The target is ribosome maturation factor RimM from unclassified Gammaproteobacteria, and this is its sequence: MGRSATGEPSAPAGSGGRAVTLGRIAGPFGVRGWVKVKSYTDPREGILRYRAWHVDVPRAGSRILEPLEGRLHGEFVVARLAGVEDRDAASSLAHCEITVPRADLPPPGEGRYYWTDLEGLEVVTTDGHLLGRLDHFVDTPANPVMVVVGERERWLPMVPRHLRQVDLERGRIVVDWDPEF
The binder is a minibinder of 64 residues, and it starts as: RERERERERMMRKFIERMFELMKEEREEEDEEEVRAEVEGMREALMEYMRTGRRKKGLKAVDIQ

Here is the predicted structure of the unmutated complex.
């Protein structure tokens, strides 16, 4: 007990307590408390289906905001939030990230995985060679890119036939990839 | 710098590999379309390298 490598218990056993970022409040929209939101969901207005937006407001602390209505507006989603009734109140929320607990996400569907569920997993080749851990994705117009960090940084394309298996129980992603690349 | 040069080398290798992979799927004389798609990837990766910005999104991927 007390080894520095094991002084930290495993990740908290919290049931989906990990926060997932859905968007960010860009600023006020109008004078009656609406906000502009840069949504990261697809489709963008899907962020409105989450009824409890978690934000950390500078100097005011954590809040949960409830969208009452909203719509697309250019590249933004504009939303009316319960209890945010004038421009000053809306302005106080500017630049806040909007998060929800992972447990609030809908099931991704059979054979589908959220990127956020894949981040942190070990990435191994079909021959058993460990490439590293999936650190994050880079989105592109064509295929997303996995940034895998092991002894060196590797970029692996998300080409479906090369992504062979996801084993969430063992924390591994199996890829058909040349480890020398 | 040194890190920047290494990432540029990695970019070139990656882009060449992507061109090869995408041509295999689209062998039907779609080379110009493949080239355009790969160029889009290159531009996105260059922007990523320049800013370090990770695109946040609620995306999912299909696994066979």
């Amino acid at each position: 007990m007390g080894r520095s490598a094991t002084g930290e218990p495993s990740a908290p056993a919290g049931s989906g307590g990990r926060a997932v970022t859905l968007g960010r409040i860009a600023g006020p929209f109008g004078v009656r408390g609406w906000v502009k939101v840069k949504s990261y969901t697809d489709p963008r207005e899907g962020i409105l289906r989450y009824r409890a937006w978690h934000v950390d407001v500078p100097r005011a602390g954590s809040r949960i905001l409830e969208p009452l209505e909203g719509r697309l507006h250019g590249e933004f989603v504009v939303a009316r939030l319960a209890g945010v009734e004038d421009r000053d109140a809306a302005s106080s929320l500017a630049h806040c990230e909007i998060t929800v607990p992972r447990a609030d996400l809908p099931p991704p569907g059979e054979g589908r995985y959220y990127w956020t569920d894949l981040e942190g997993l070990e990435v191994v080749t079909t021959d058993g060679h460990l490439l590293g851990r999936l650190d994050h994705f880079v989105d592109t117009p064509a295929n997303p890119v996995m940034v895998v960090v092991g002894e060196r940084e590797r970029w692996l394309p998300m080409v479906p036939r090369h992504l062979r298996q996801v084993d969430l129980e063992r924390g591994r992603i199996v890829v058909d990839w040349d480890p020398e690349f | 710098r040194e890190r920047e040069r290494e990432r540029e080398r990695m970019m070139r290798k990656f882009i060449e590999r992507m061109f090869e992979l995408m041509k295999e799927e689209r062998e039907e004389e779609d080379e110009e379309e493949v080239r355009a798609e790969v160029e889009g990837m290159r531009e996105a990766l260059m922007e990523y390298m320049r800013t370090g910005r990770r695109k946040k999104g609620l995306k999912a991927v299909d696994i066979q």

RimM is a bacterial protein that helps the small ribosomal subunit mature. Everything said here about structure or binding is a computed prediction, and nothing has been measured at the bench.

Where does the binder sit? On the target, the site centres on a greasy, aromatic patch: Trp155, with Val138, Val145, Leu156 and Pro157 close by. Around it lie charged spots, acidic at Glu153 and Asp135, basic at Arg161. A loop from Asp139 to Pro144 borders one side, the chain end at Trp177 and Phe181 another, and the strand from Arg112 to Trp115 offers its edge.

The binder meets this surface with three pieces. Helix 1 lays Met10, Met11 and Phe14 against the target's Trp155, and sends Glu24 and Glu25 to Arg161. Helix 2 adds Leu45 and Tyr48, which also reach Trp155. Last comes a tail, a loop and a short strand, whose backbone pairs with the target at Tyr40, Gly111, Tyr113 and Trp115. Each mutant below is compared with the incumbent, the best design so far, and replaces it only if predicted binding improves.

Begin in the tail loop. What happens with methionine in place of Leu58, one flexible greasy side chain for another?

Result: predicted binding is essentially unchanged, and the incumbent stays. Leu58 rests against the target's Leu22, Thr41, Leu105 and Tyr114, and its backbone pairs with Tyr40. Met58 keeps only a light touch on Tyr40. So much contact disappears at no predicted cost, and the contacts don't say why.

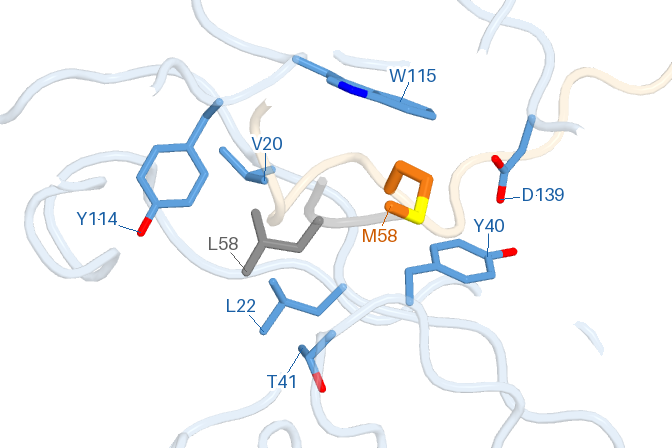
Close-up of methionine in place of Leu58, with the old side chain gray, the new one orange and target residues including Leu22, Tyr40 and Tyr114 blue. In every panel, a dashed line is a polar contact in that particular model; the description keeps to bonds found in a majority of the models.

Three residues on, in the short strand, put serine in place of Val61. Does a small polar side chain suit this spot better than a small greasy one?

Result: predicted binding is improved, and this mutant becomes the incumbent. Both residues keep the backbone pairing with the target's Tyr113 and the contact with Met158. Ser61 adds a hydrogen bond to Trp115. The likely reason is polarity, since serine's side chain can hydrogen-bond and valine's cannot.

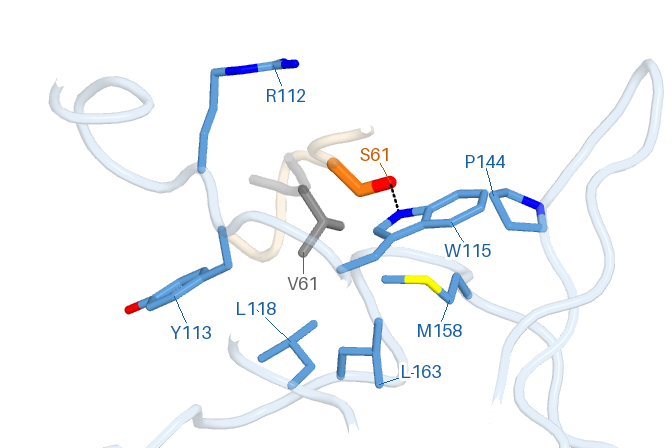
Close-up of serine in place of Val61, with target residues including Tyr113, Trp115 and Met158.

Now three edits at once: leucine in place of Met10 and leucine in place of Glu25, both in helix 1, and valine in place of Ser61, which undoes the previous edit. Can the binder afford to be greasier?

Result: predicted binding is greatly reduced, and the incumbent stays. Met10 lies against the target's Trp155, while Leu10 holds no lasting contact. Glu25 forms a salt bridge with Arg161, and Leu25 touches Val159 instead. Val61 lacks the hydrogen bond to Trp115. Losing a charge opposite Arg161 probably hurts, but the three edits can't be told apart.

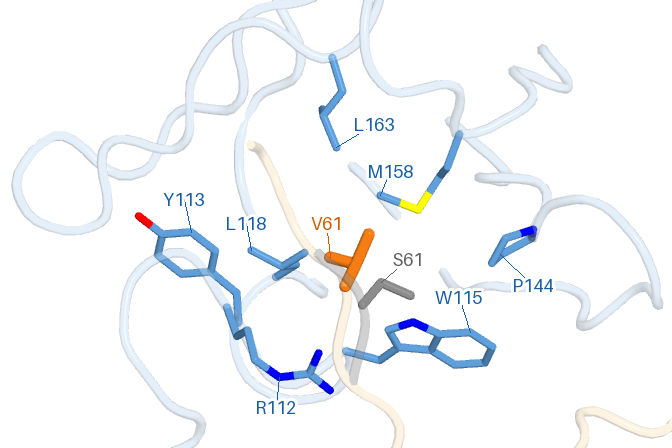
Close-up of valine in place of Ser61, with target residues including Tyr113, Trp115 and Met158.

Another trio: tyrosine in place of Phe14 and aspartate in place of Glu24 in helix 1, with asparagine in place of Gly40 in helix 2. Each is a fairly modest swap. Do they add up to anything?

Result: no real change in predicted binding, so the incumbent is kept. Phe14 sits on the target's Val145, Trp155, Leu156 and Pro157; Tyr14 holds Trp155 but otherwise shifts to Arg154 and Trp177. Asp24 loses the side chain's salt bridge with Arg161, though its backbone hydrogen-bonds there. Asn40 rests more firmly on Pro141 than Gly40 does. Gains and losses may cancel, but the trio can't show it.

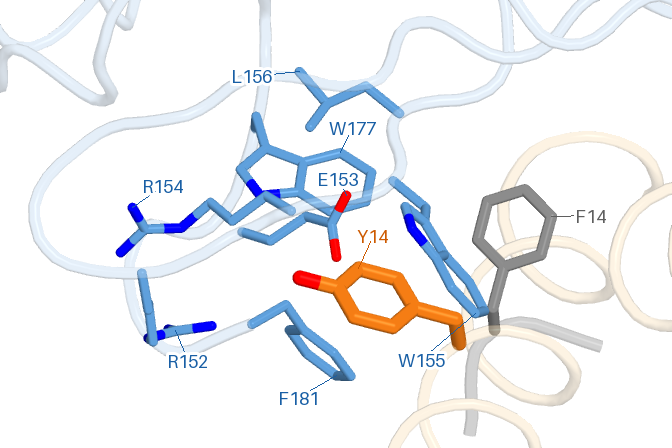
Close-up of tyrosine in place of Phe14, with target residues including Arg154, Trp155 and Trp177.

Back to the tail loop, with lysine in place of Arg54. The positive charge stays and the shape changes. Does the target notice?

Result: predicted binding is about the same, and the incumbent remains. Arg54 forms a salt bridge with the target's Asp135 and lies against His136, and Lys54 does both. Like charge replacing like charge is the probable reason. Elsewhere, the binder's Leu21 loses its backbone hydrogen bond to Arg161, as it also does in the previous mutant, again without a predicted penalty.

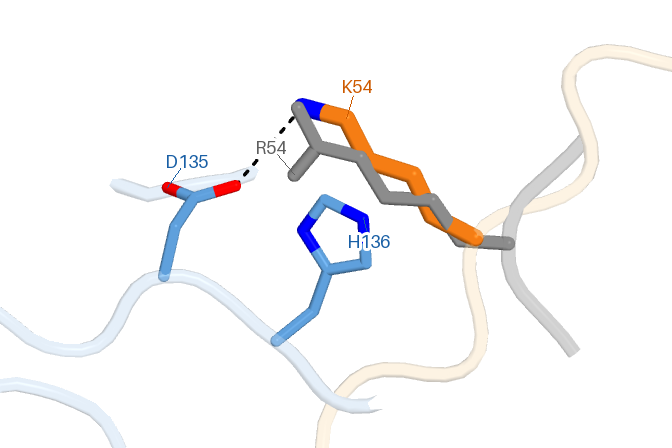
Close-up of lysine in place of Arg54, with the target's Asp135 and His136.

What about the middle of helix 2? Put aspartate in place of Leu45, a charged side chain where a greasy one was.

Result: predicted binding is reduced by a wide margin, and the incumbent stays. Leu45 nestles against the target's Val138 and Trp155. With Asp45, the prediction no longer places this residue reliably, so it offers no new contacts to read. As a single edit, this one can be blamed directly. A negative charge is likely a poor fit for so greasy a patch.

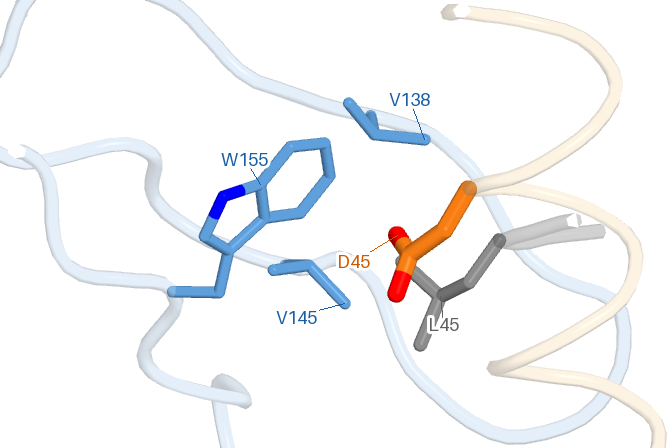
Close-up of aspartate in place of Leu45, with the target's Val138, Val145 and Trp155.

Return to helix 1 for three edits: asparagine in place of Lys13, lysine in place of Glu24 and alanine in place of Glu25. How much does the binder's negative charge matter here?

Result: predicted binding is reduced, and the incumbent holds its place. Glu24 and Glu25 both form salt bridges with the target's Arg161. Lys24 offers only a backbone hydrogen bond, and Ala25 just grazes Val159 and Arg161. Asn13 gives up a light touch on Phe181. Removing the negative charge facing a positive arginine is a likely cause, though no single edit is isolated.

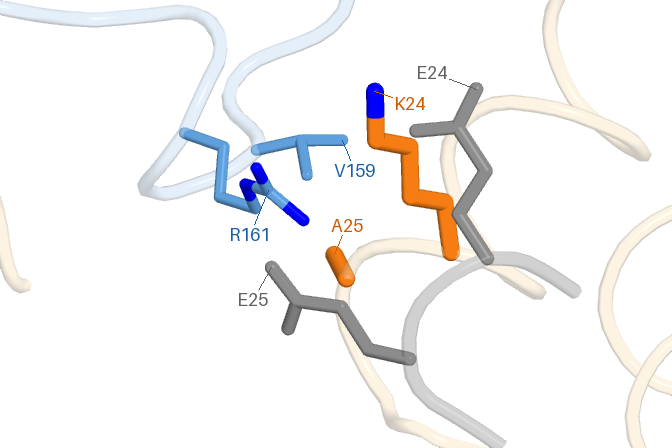
Close-up of alanine in place of Glu25 and lysine in place of Glu24, the old binder laid onto the new pose, with the target's Val159 and Arg161.

If charge matters in helix 1, does it matter in the tail? Try aspartate in place of Lys59, a full reversal.

Result: predicted binding is unchanged, more or less, and the incumbent carries on. Lys59 pairs its backbone with the target's Trp115, rests on that residue and forms a salt bridge with Asp139. Asp59 keeps only a faint contact with Tyr114. On paper that is a heavy loss, and the contacts don't explain why the prediction shrugs it off.

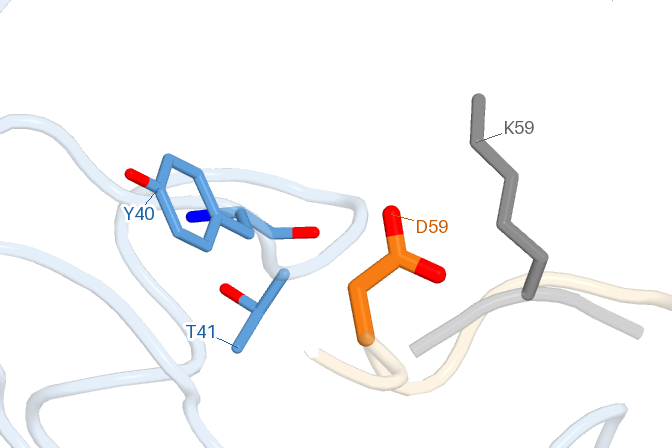
Close-up of aspartate in place of Lys59, the old binder laid onto the new pose, with the target's Tyr40 and Thr41.

Next, three edits spread over two regions: lysine in place of Met10 in helix 1, with lysine in place of Arg54 and valine in place of Leu58 in the tail loop. What does a positive charge do at position 10?

Result: predicted binding stays level, and so does the incumbent. Lys10 keeps Met10's contact with the target's Trp155 and adds a salt bridge with Glu153 and a hydrogen bond to its backbone. Meanwhile the binder's Arg7 loses its own salt bridge with Glu153. Lys54 repeats Arg54's contacts, and Val58 drops the backbone pairing with Tyr40 but touches Val20, Leu22, Thr41 and Leu105. One positive residue may simply be standing in for another at Glu153.

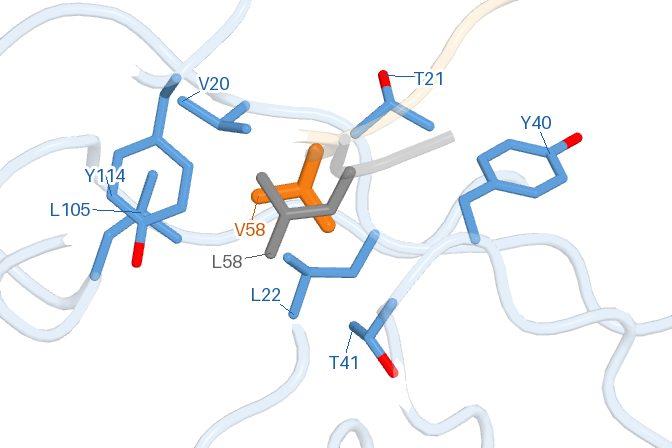
Close-up of valine in place of Leu58, with target residues including Leu22, Tyr40 and Leu105.

Stay in the loop and put valine in place of Lys56. Is the charge there doing useful work?

Result: there is no clear change in predicted binding, and the incumbent stays. Lys56 rests on the target's Tyr40, and Val56 rests on Tyr40 and Thr21. The incumbent's lysine has no salt bridge to lose here, which may be why its charge isn't missed.

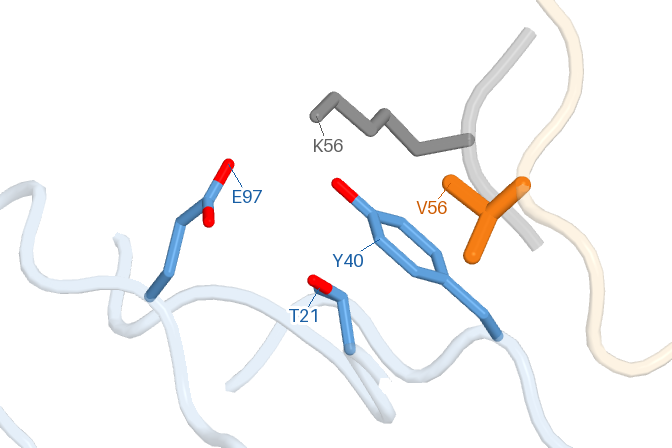
Close-up of valine in place of Lys56, with the target's Thr21, Tyr40 and Glu97.

Helix 1 again, near the target's chain end: glutamate in place of Arg17. Will reversing this charge pass as quietly as it does at position 59?

Result: no, predicted binding is reduced, and the mutant is set aside. Yet Arg17 lies against the target's Phe181, and so does Glu17, so the listed contact survives. A possible reason is charge: Asp178 and Glu180, next to Phe181 in the target's sequence, are acidic and would disfavor another negative group nearby.

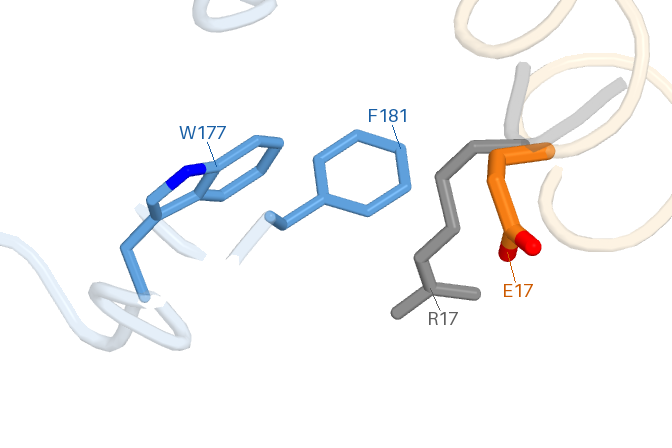
Close-up of glutamate in place of Arg17, with the target's Trp177 and Phe181.

Helix 2 now takes three edits: methionine in place of Glu37, tyrosine in place of Ala44 and histidine in place of Tyr48. Does more bulk at 44 make up for a smaller ring at 48?

Result: predicted binding is reduced, and the incumbent stays. Tyr44 touches the target's Pro141 as well as Thr140, which Ala44 already meets. His48 keeps the hydrogen bond to His136 and the contact with Val138 but loses Trp155. Met37 touches Ala142 as lightly as Glu37. The smaller ring's lost reach to Trp155 may contribute, but the edits came together and none can be singled out.

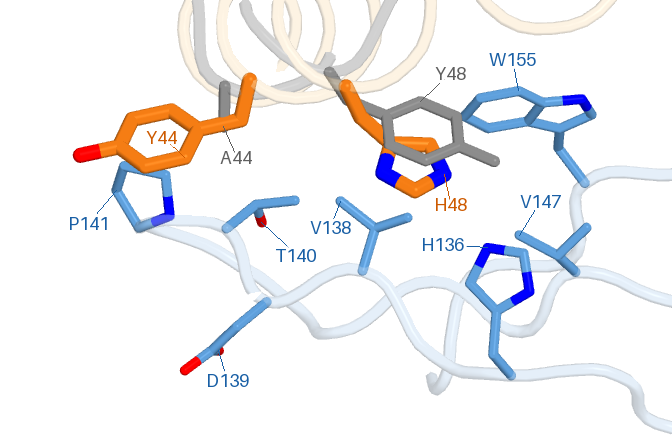
Close-up of histidine in place of Tyr48 and tyrosine in place of Ala44, with target residues including His136, Thr140 and Trp155.

Three greasy edits in the tail: isoleucine in place of Leu58, leucine in place of Ala60 and methionine in place of Ile63. Does extra grease help along this strand?

Result: predicted binding is neither better nor worse to any clear degree, and the incumbent is retained. Ile58 loses the backbone pairing with the target's Tyr40 but touches Leu22, Leu105 and Tyr114. Leu60 spreads over Pro108, Arg112, Tyr113 and Tyr114, where Ala60 meets only Tyr114 and hydrogen-bonds to Arg112 through its backbone. Met63 matches Ile63 contact for contact. Similar greasy character probably keeps the balance.

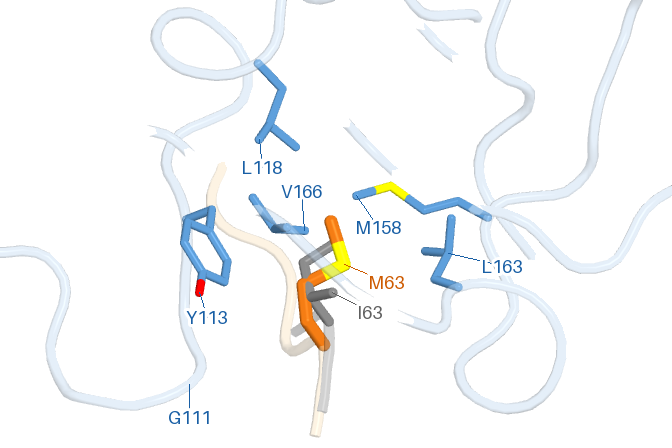
Close-up of methionine in place of Ile63, with target residues including Gly111, Tyr113 and Leu163.

At the far end of helix 1, near the target's loop, put tyrosine in place of Met22. What can a ring with a hydroxyl do there?

Result: predicted binding is improved, and this mutant is the new incumbent. Met22 only brushes the target's Ala142 and Asn143. Tyr22 settles against both and hydrogen-bonds to Asn143, including its backbone. Tyrosine's mix of a broad ring and a polar hydroxyl is the likely advantage, and as a lone edit it earns the credit.

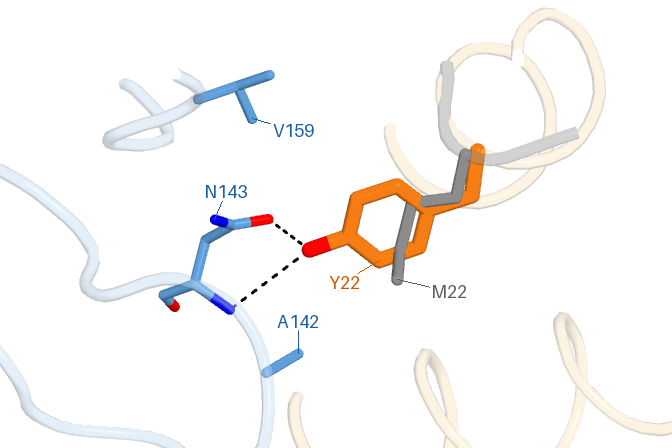
Close-up of tyrosine in place of Met22, with the target's Ala142, Asn143 and Val159.

Lysine in place of Met10 returns, now with serine in place of Lys55 and valine in place of Gly57, both in the tail loop. Does it fare differently in this company?

Result: predicted binding is improved, and the mutant becomes the incumbent. Lys10 again holds the target's Trp155 while forming a salt bridge with Glu153 and a hydrogen bond to its backbone, and again the binder's Arg7 loses its own bridge there. Ser55 and Val57 make only light contacts, as Lys55 and Gly57 do. Opposite charges at Glu153 are a reasonable explanation, but the same lysine brings no gain in its earlier trio, so the credit stays shared.

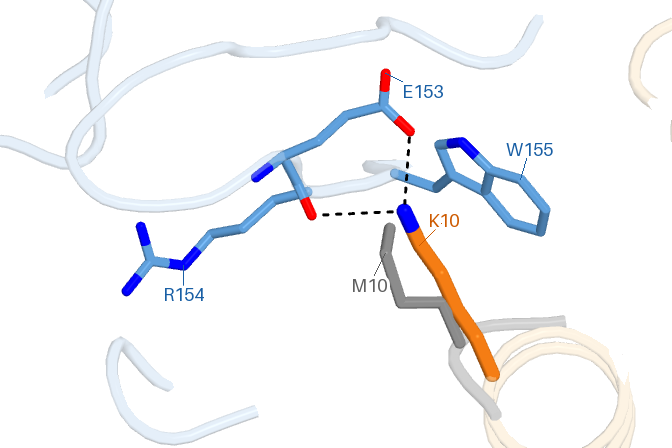
Close-up of lysine in place of Met10, with the target's Glu153, Arg154 and Trp155.

Beside Tyr22 sits Leu21. Would a much larger aromatic, tryptophan in place of Leu21, grip the target harder?

Result: predicted binding is reduced, and the incumbent stays. Leu21 touches the target's His162 and hydrogen-bonds to Arg161 through its backbone. Trp21 touches both residues but loses that bond, and the neighboring Tyr22 loses its contact with Asn143. Other mutants lose the backbone bond without penalty, so tryptophan's bulk disturbing its surroundings is the likelier cause.

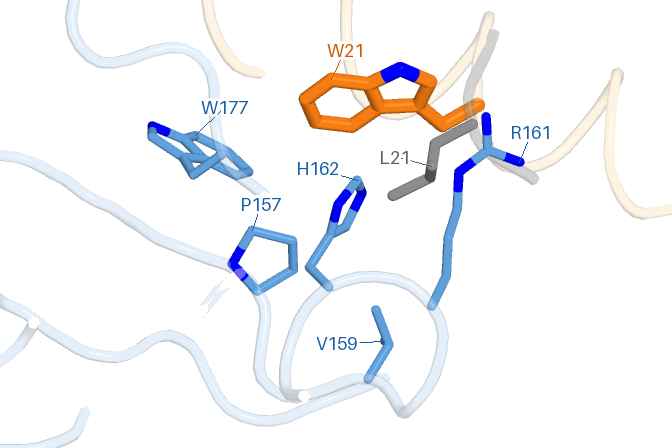
Close-up of tryptophan in place of Leu21, with target residues including Val159, Arg161 and His162.

Position 14 faces the middle of the greasy patch. Does it need its ring, or will leucine in place of Phe14 do?

Result: predicted binding is much the same, and the incumbent stands. Phe14 and Leu14 both lie against the target's Val145, Trp155 and Pro157. Leucine is smaller but just as greasy, which probably suffices. Around it, Lys13 loses Phe181 while Arg7 regains its salt bridge with Glu153.

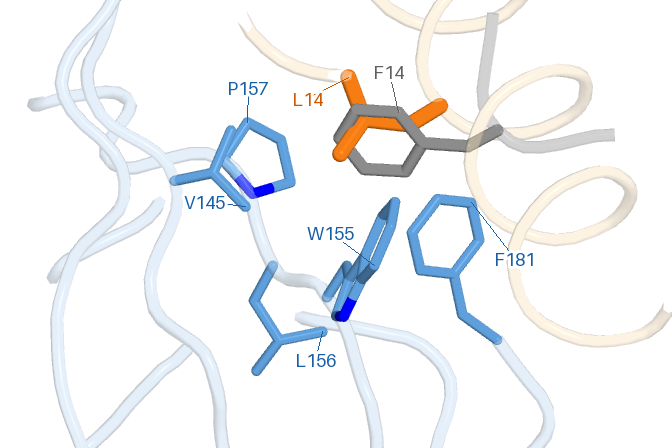
Close-up of leucine in place of Phe14, with target residues including Val145, Trp155 and Pro157.

Finally for the loop, valine in place of Leu58, this time alone. What does it do without companions?

Result: predicted binding is unchanged to any meaningful extent, and the incumbent stays. Val58 keeps the backbone pairing with the target's Tyr40 and the contact with Tyr114, trading Leu105 for Leu22. A slightly smaller greasy side chain seems to serve as well here.

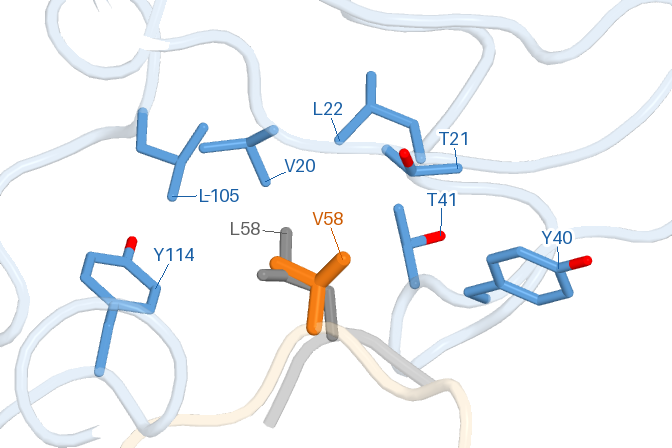
Close-up of valine in place of Leu58, with target residues including Leu22, Tyr40 and Tyr114.

The overall best is therefore the mutant that brings in Lys10, Ser55 and Val57, on top of Ser61 and Tyr22. Its predicted binding is far better than the starting design's, and its sequence is: RERERERERKMRKFIERMFELYKEEREEEDEEEVRAEVEGMREALMEYMRTGRRSKVLKASDIQ

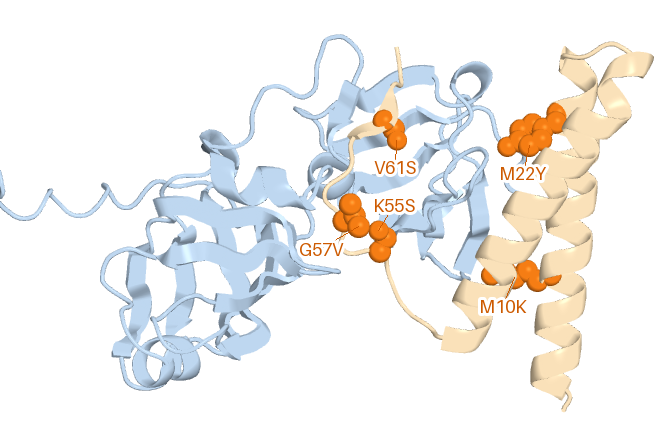
The whole final complex, target pale blue and binder pale orange, with the side chains that differ from the start as orange spheres.

What, then, does this target want from a binder? The predictions favor a greasy core over Trp155, Val138 and Val145. Leu45 is the clearest case, since aspartate there costs a great deal on its own. Position 14 also faces this patch but is more forgiving: leucine alone does as well as phenylalanine, and tyrosine passes within a neutral trio.

Around that core, charge should match the target. Arg161 favors glutamate at 24 and 25: both trios that remove the charge at 25 do worse, though neither isolates it, and aspartate at 24 is tolerated in another trio. Near Phe181, position 17 favors arginine over glutamate. At Glu153, lysine at 10 is promising but unproven, with one neutral trio and one improved.

Polar groups pay where they find a partner. Serine at 61 and tyrosine at 22 each improve predicted binding alone, by reaching Trp115 and Asn143. Bulk for its own sake is to be avoided, as tryptophan at 21 shows, and the crowded helix 2 trio at 37, 44 and 48 gives no encouragement.

The tail is tolerant. Positions 54, 56, 58 and 59 accept every change tried without a clear shift, even where contacts vanish, so a long contact list there is weak evidence of importance. Met11, Met18, Met41 and Met49 also touch the target but are never edited, so their worth remains an open question.